The site on this YdhG-like domain-containing protein posed a problem of mixed chemistry. Tyrosine rings and a methionine offered nonpolar surface, while histidines, amides and lysines close by called for hydrogen-bond partners or complementary charge. A binder had to cover the first kind of group without stranding the second.

Target sequence: MTVVDDYISEFPEQTQSIMQQMRTIIHQEAPGVKEKISYGMPTFFTNGNLVHFAGYKKHIGFYPAPSAISQFEDQLKEYKYAKGSVQFPLNQPIPYDLIRKMVQFRVKESDL

Starting nanobody: EVQLVESGGGLVQAGGSLRLSCVASGIILNEDLNAWYRQPPGNERDWVATIIDDDTGEADSVKGRFTVSRDNAKNTLYLQMNSLEPEDTATYYCWDAMHEIWGQGTLVTVSS

Structure prediction before any mutation:
Amino acid sequence: MTVVDDYISEFPEQTQSIMQQMRTIIHQEAPGVKEKISYGMPTFFTNGNLVHFAGYKKHIGFYPAPSAISQFEDQLKEYKYAKGSVQFPLNQPIPYDLIRKMVQFRVKESDL
Amino acid sequence: EVQLVESGGGLVQAGGSLRLSCVASGIILNEDLNAWYRQPPGNERDWVATIIDDDTGEADSVKGRFTVSRDNAKNTLYLQMNSLEPEDTATYYCWDAMHEIWGQGTLVTVSS
Repeated sequence: MTVVDDYISEFPEQTQSIMQQMRTIIHQEAPGVKEKISYGMPTFFTNGNLVHFAGYKKHIGFYPAPSAISQFEDQLKEYKYAKGSVQFPLNQPIPYDLIRKMVQFRVKESDL
Repeated sequence: EVQLVESGGGLVQAGGSLRLSCVASGIILNEDLNAWYRQPPGNERDWVATIIDDDTGEADSVKGRFTVSRDNAKNTLYLQMNSLEPEDTATYYCWDAMHEIWGQGTLVTVSS
């Protein structure tokens, strides 16, 4: 059981399922990515940090770096977002395809 | 010159409160993740709290007692510490993830 497993286990079942799906997407799009807890939240990294996510009472925080937020801003307008963050409400469908595209962008940006 | 300067530490009785400040110069704090860490005497630095845009999180040992916030107009990170306990005695450090820099630290001593 990893430290990320321990983190996820503290949340309600719905939130755990969402987090495990996001985790799966990150590993699919970033082969060889490693996991740790940094800043109190799941962190996915290669030579440097790639993305983070965190669970909250009513939303998931996704932190794909400011460059990804800027790149996908048109698709984020229905969510609460800021320079380096976007919130996905737990009472709405999670946009897994958008998350995947943002992770893909970060992977390509980081390979340079 | 780029630096983070913590202030607000000092001696306080158990049950008391302190507000720590971390003023940044040469960089802007509102670009990515900021955090507070603390180093108890003779121990390693431990994560205390994180802020990234509107999302915040605190370590379990301080949850409900400590609150992190950021004032972008003043380029300042804050840690409000309430209901202080002797176990909170430590040097508190400000961290900026974007630029990977630490402040010099401010000593907090909580007496019983």

Residues are numbered sequentially along each chain, not by an antibody convention. Every structure and every effect on binding described here was computed rather than measured.

In the starting model, the nanobody's L33, W47, T50 and W95 gathered around target Y39, in a loop. Its CDR2 reached across the target's strands, with I52 against target Y63, D54 paired with target K80, and D55 hydrogen-bonded to target H59, Y63 and Q87. Each trial mutated the best design so far, called the parent, and was compared with it.

## Trial 1: positions 30 and 97

Changing N to S at position 30 in CDR1 and A to I at position 97 in CDR3 weakened the modelled interaction. The original residues had only grazed target K83 and Y39, respectively. The variant had no reliable pose, so neither mutation could be singled out, and both were dropped.

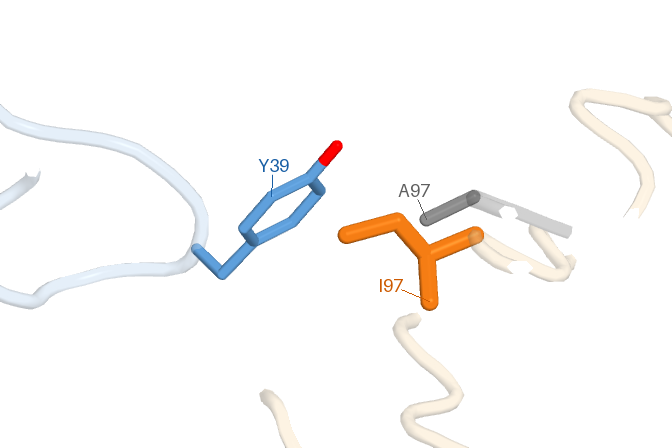
A to I at position 97 beside target Y39, with the old side chain gray, the new one orange and target residues blue. These views use one predicted model apiece and draw its polar contacts as dashes; the text counts only contacts that most of the models share.

## Trial 2: positions 56 and 97

T to R at position 56 in CDR2, with A to E at position 97, gave a predicted gain. The arginine merely brushed target Y56, as the threonine had. The glutamate, however, lay against target Y39 and hydrogen-bonded to target H52, suggesting that its length and polar tip suited a spot where a ring adjoined a donor.

Elsewhere, binder E31 met target A82, binder D32 formed a salt bridge with target K83, and binder M98 reached target P66, while binder D53 lost a hydrogen bond to target S85. The contacts pointed toward E97 without isolating it. Both mutations were kept.

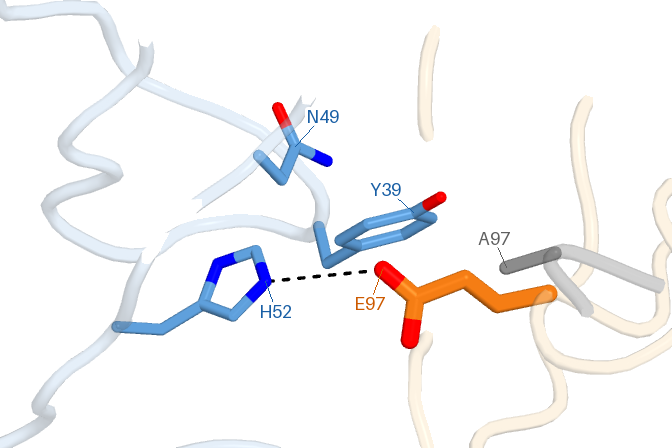
A to E at position 97, with target Y39, N49 and H52.

## Trial 3: position 31

E to V at position 31 in CDR1 caused a large predicted loss. Glutamate had rested on target A82 and K83, whereas valine kept only K83. The neighboring salt bridge from binder D32 to that lysine also disappeared, although binder I52 picked up target M41. Removing an acid beside a lysine, or disturbing the loop with a branched residue, may have been the cost. The parent stood.

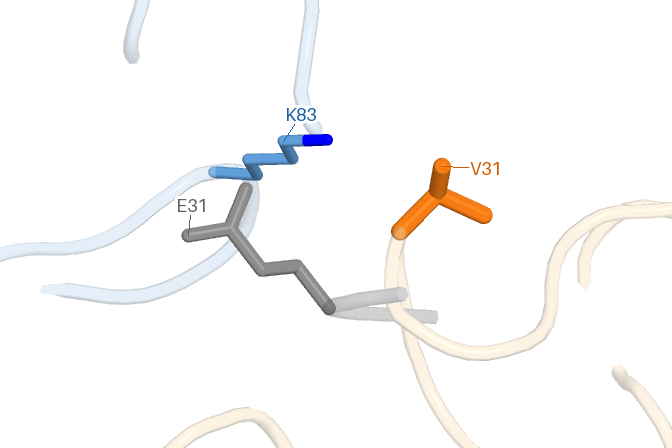
E to V at position 31 near target K83, with the old binder laid onto the new pose.

## Trial 4: positions 31 and 57

With E to D at position 31 and G to L at position 57 in CDR2, the modelled interaction grew stronger. Aspartate preserved the negative charge but made only glancing contact with target K83. Glycine had made no lasting contact, and leucine now settled against target M41, A54 and Y56. Covering this nonpolar patch was the likelier source of the gain, though the two mutations came together. Both were carried forward.

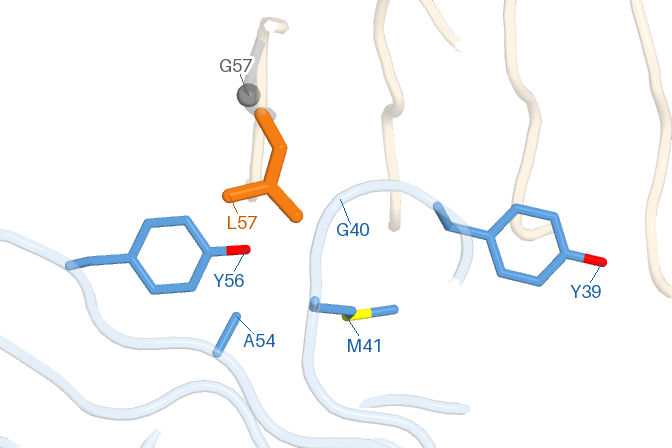
G to L at position 57, with target residues including M41, A54 and Y56.

## Trial 5: positions 53 and 55

The variant with D to P at position 53 and D to Q at position 55 scored far below the parent. Binder D53 had lain against target A82, and binder D55 had hydrogen-bonded to target H59, Y63 and Q87. No dependable pose emerged afterward. Proline could have distorted CDR2, and the longer, neutral glutamine could have failed to serve those partners. Neither was retained.

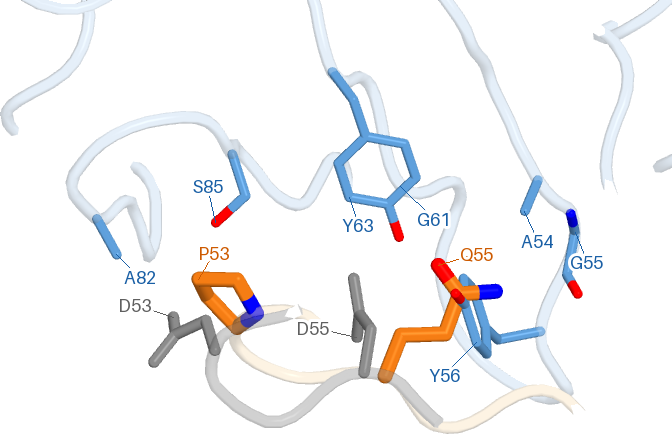
D to P at position 53 and D to Q at position 55, laid onto the earlier design's pose near target Y56, Y63, A82 and S85.

## Trial 6: positions 53 and 57

D to G at position 53 and L to R at position 57 left the predicted binding about level. Glycine only skimmed target A82 and S85. Arginine kept the contact with target Y56 and gave up target M41 and A54, instead hydrogen-bonding to target Y7 and the backbone of target G40. The result could have reflected two neutral mutations or two opposing ones. The parent was unchanged.

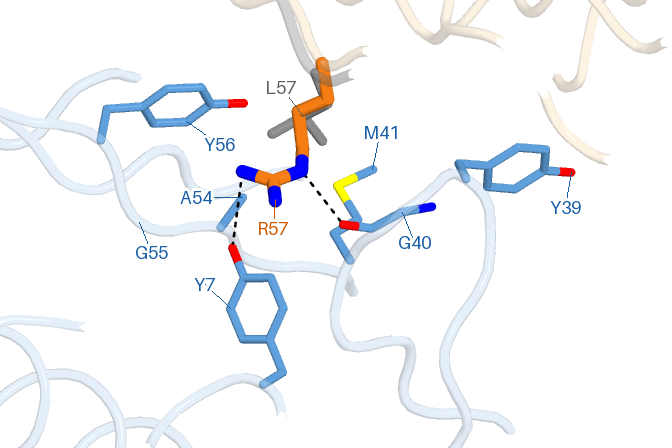
L to R at position 57, with target residues including Y7, G40, M41 and Y56.

## Trial 7: positions 50 and 54

Together, T to P at position 50 and D to F at position 54, both in CDR2, were predicted to be very harmful. Proline still touched target Y39 but lost threonine's hydrogen bond to its backbone. Phenylalanine spread over target K80, Y81, A82 and Q87 at the expense of the salt bridge to K80.

Around target Y39, binder W95 and E97 lost their packing, while binder A35 made contact and binder Y37 and E97 formed hydrogen bonds. The new contacts apparently could not replace those given up, and the pair was discarded.

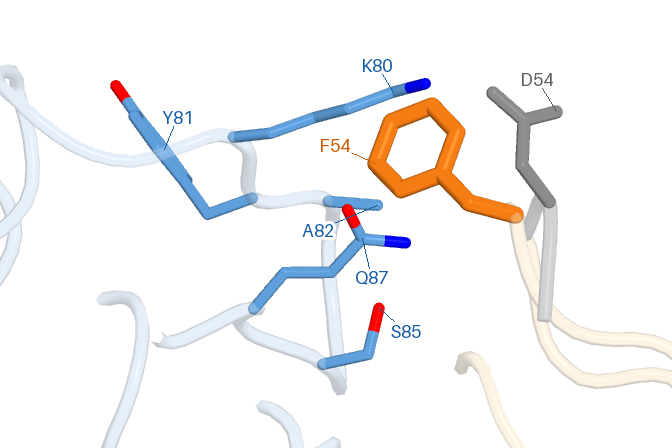
D to F at position 54, with target K80, Y81, A82, S85 and Q87.

## Trial 8: position 30

N to F at position 30 was predicted to be harmless but brought no gain. The ring, like the amide before it, scarcely reached target K83, so its extra nonpolar surface seemed to have little to cover. Asparagine stayed.

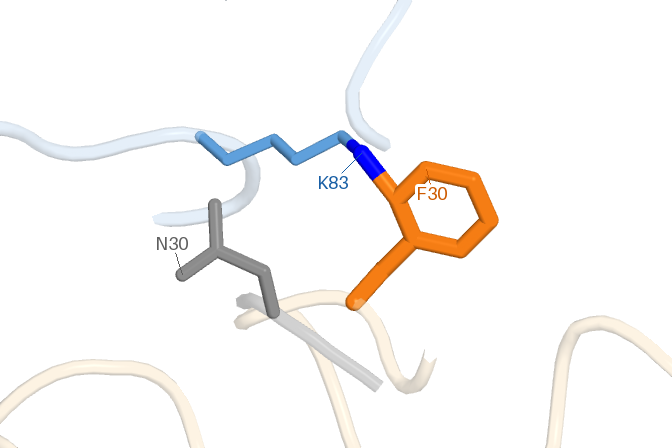
N to F at position 30 near target K83, with the old binder laid onto the new pose.

## Trial 9: position 28

I to V at position 28 in CDR1 scored about level with the parent. Neither residue held a steady contact with the target, consistent with a small trim outside the interface. It was not adopted.

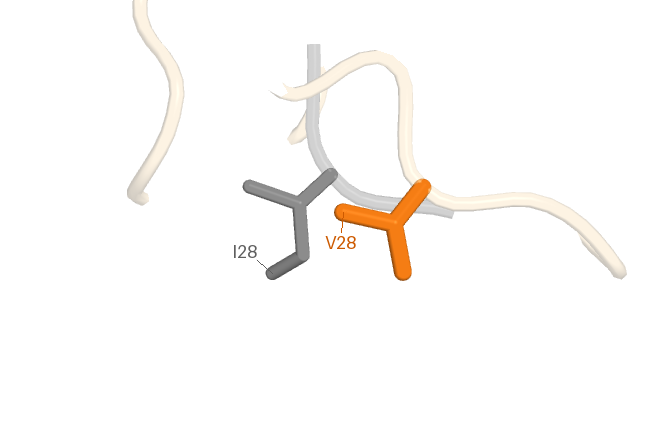
I to V at position 28, with no target residue close enough to be drawn.

## Trial 10: positions 52 and 54

A large predicted loss followed I to L at position 52 and D to G at position 54. Leucine remained on target Y63 but lost isoleucine's contact with target M41. Glycine gave up both the packing and the salt bridge with target K80. As in trial 7, removing that charge pair accompanied a steep decline, although a second mutation again shared the possible blame. The parent stood.

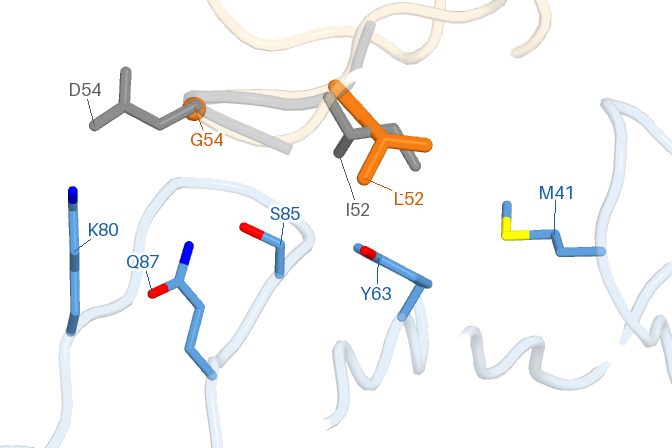
I to L at position 52 and D to G at position 54, with target residues including M41, Y63 and K80.

## Trial 11: position 53

D to G at position 53, on its own, strengthened the modelled interaction. Aspartate had rested against target A82, while glycine barely met target A82 and S85, so new contacts did not explain the gain. Glycine may have eased the CDR2 turn or spared a carboxylate the cost of shedding water.

This variant became the parent. It also implied that arginine at binder position 57 had cancelled the benefit in trial 6, making leucine the preferred residue there.

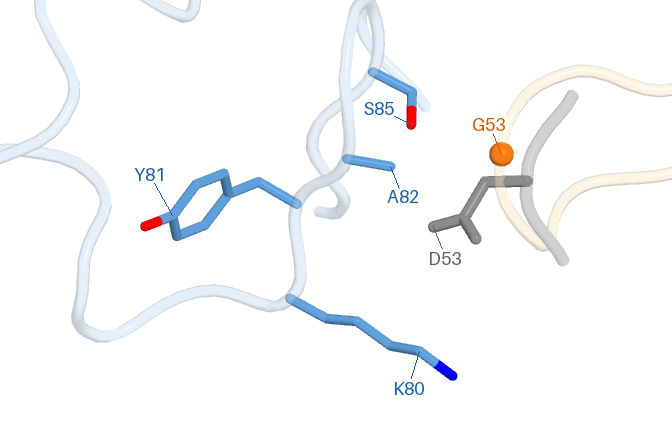
D to G at position 53, with target K80, Y81, A82 and S85.

## Trial 12: position 30

N to E at position 30 made no appreciable predicted difference. Despite its complementary charge, glutamate stayed at the fringe of target K83 and formed no salt bridge. Asparagine was retained.

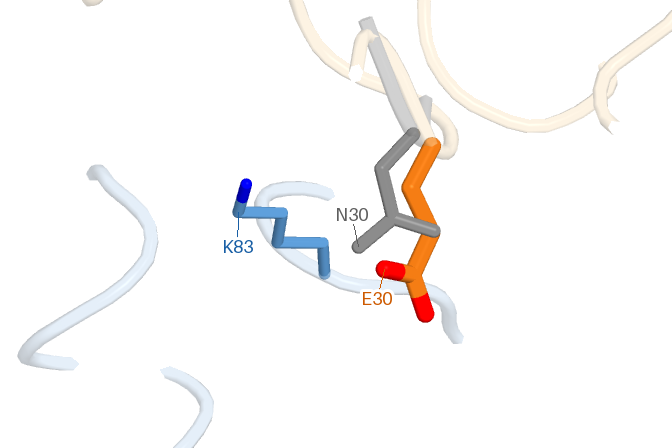
N to E at position 30 beside target K83.

## Trial 13: position 32

The modelled interaction held steady with D to E at position 32 in CDR1. In this parent the aspartate had no persistent target contact, and the longer glutamate reached target P66. That added touch was apparently worth little, and the mutation was not kept.

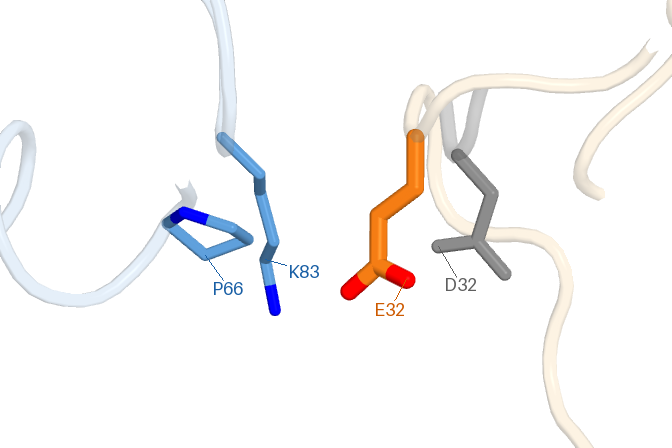
D to E at position 32, with target P66 and K83.

## Trial 14: position 31

Restoring the original residue, D to E at position 31, was neutral in the prediction. Light contacts with target A82 and K83 gave way to equally light ones with target P66, K83 and G84. Either acid thus served where valine had not, which also favored L57 as the source of the gain in trial 4. Aspartate remained.

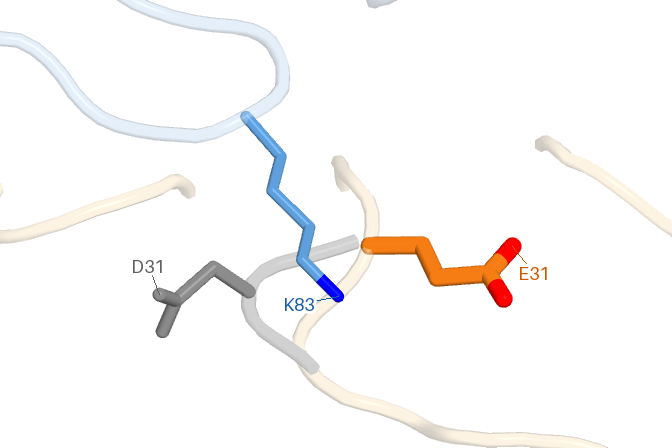
D to E at position 31 near target K83, with the old binder laid onto the new pose.

## Trial 15: position 56

R to N at position 56 scored much the same as the parent. Both side chains only brushed target Y56, suggesting that the positive charge contributed little. The parent kept its arginine.

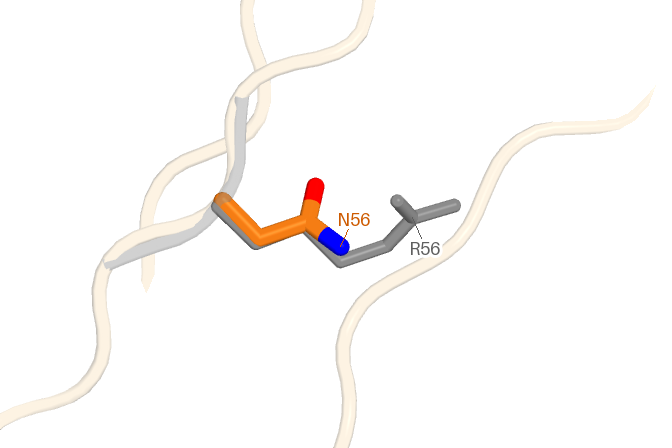
R to N at position 56, with no target residue close enough to be drawn.

## Trial 16: position 53

G to R at position 53 produced a predicted loss. Arginine pressed against target A82, but binder D54 lost its packing and salt bridge with target K80, and binder D55 no longer lay against target Y63. New contacts from binder I52 to target M41 and binder D54 to target Q87 did not compensate. A bulky cation here probably unsettled its acidic neighbors, and glycine stayed.

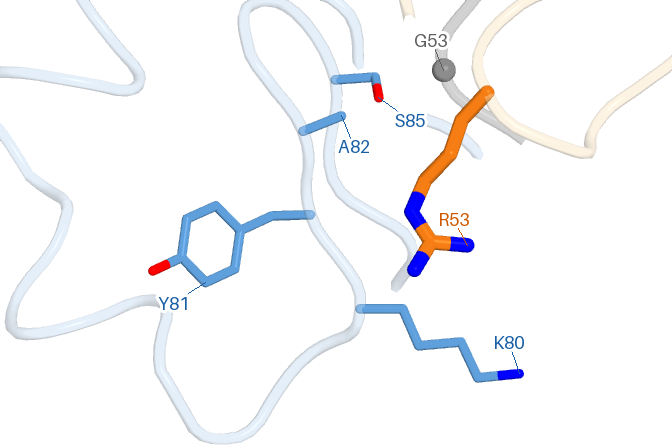
G to R at position 53, with target K80, Y81, A82 and S85.

## Trial 17: position 55

D to N at position 55 was predicted to be harmful. Asparagine kept the hydrogen bond to target H59 and the contact with target Y56, but lost target Y63 and Q87. Binder D54 gained a hydrogen bond to Q87 and ceased to pack against target K80.

The two residues are nearly the same shape, but the amide removes the charge and turns an acceptor into a donor. This cluster therefore seemed to want a carboxylate, and aspartate was retained.

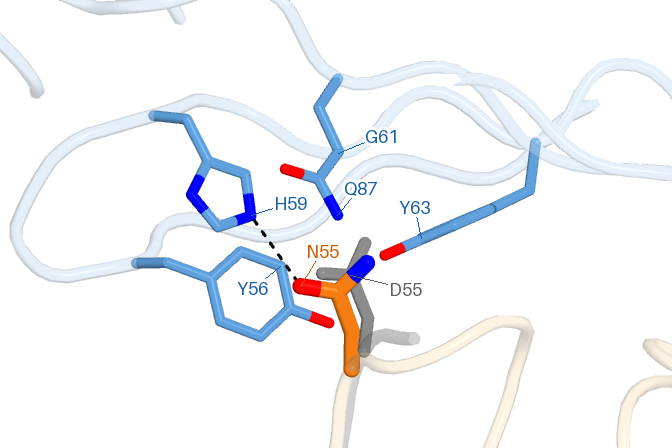
D to N at position 55, with target Y56, H59, G61, Y63 and Q87.

## Trial 18: position 56

R to A at position 56 brought neither a predicted gain nor a loss. Even alanine preserved the faint contact with target Y56. The apparent indifference of this position strengthened the case for E97 in trial 2. The parent was unchanged.

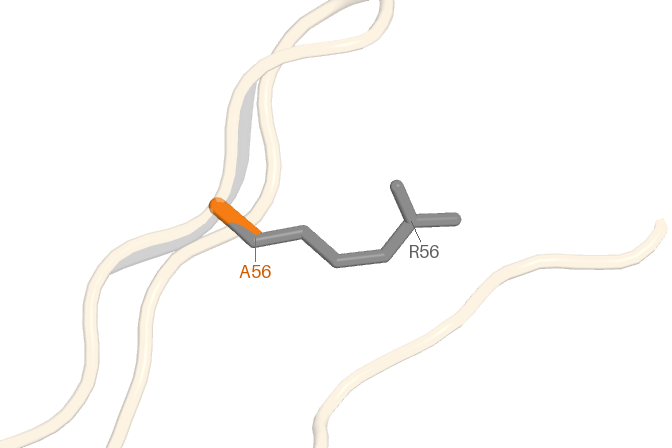
R to A at position 56, with no target residue close enough to be drawn.

## Trial 19: positions 33 and 52

L to G at position 33 in CDR1, combined with I to V at position 52, made the modelled interaction much weaker. Valine still met target Y63, but glycine abandoned target Y39, and binder M98 lost target P66. Opening the enclosure around Y39 was a plausible cause, though the smaller residue at 52 may have contributed. Both mutations were rejected.

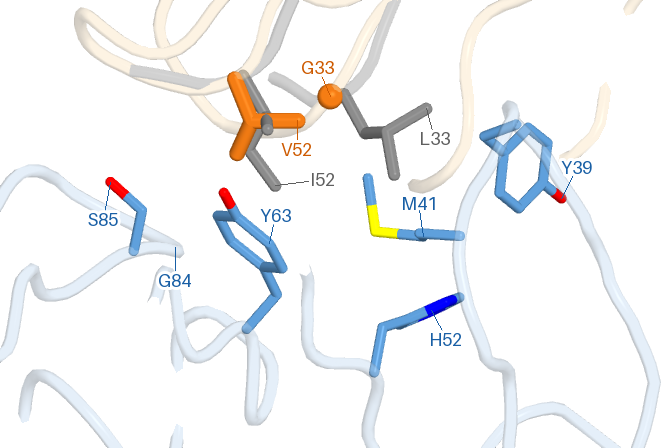
L to G at position 33 and I to V at position 52, with target residues including Y39, M41 and Y63.

## The resulting design

The best design came from trial 11. It carried E to D at position 31, D to G at position 53, T to R at position 56, G to L at position 57 and A to E at position 97. It scored far above the start, with a confidently predicted interface.

Final nanobody: EVQLVESGGGLVQAGGSLRLSCVASGIILNDDLNAWYRQPPGNERDWVATIIGDDRLEADSVKGRFTVSRDNAKNTLYLQMNSLEPEDTATYYCWDEMHEIWGQGTLVTVSS

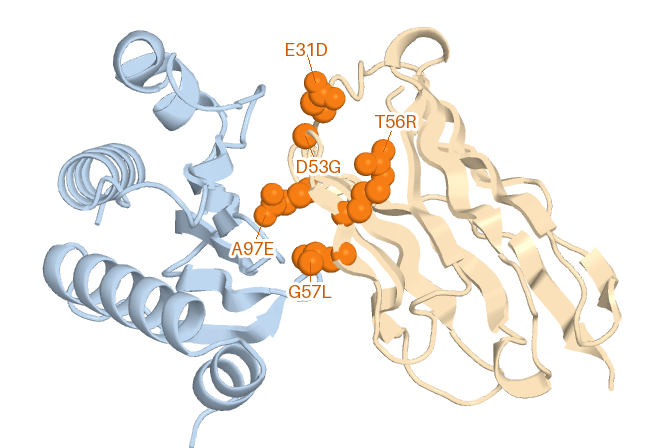
The whole final complex, with the target pale blue, the binder pale orange and side chains that differ from the start as orange spheres.

The predictions favored enclosing target Y39 with binder L33, W47, T50 and W95, although these were never tested singly. Binder E97 added to that enclosure and hydrogen-bonded to target N49 and H52. Nonpolar side chains covered the other main surfaces: binder I52 on target Y63, L57 on target M41 and Y56, and M98 on target P66.

In CDR2, the models favored aspartate at 55 for target H59, Y63 and Q87, aspartate at 54 for target K80, and glycine beside them at 53. In CDR1, either acid suited position 31 near target K83. Binder positions 28, 30, 32 and 56 tolerated the single mutations tried. The predictions argued against neutralizing the binder's acids at 31, 54 or 55, placing arginine at 53 or 57, introducing proline into CDR2, or stripping side chains from around target Y39, with the caution that several of these changes were seen only in pairs.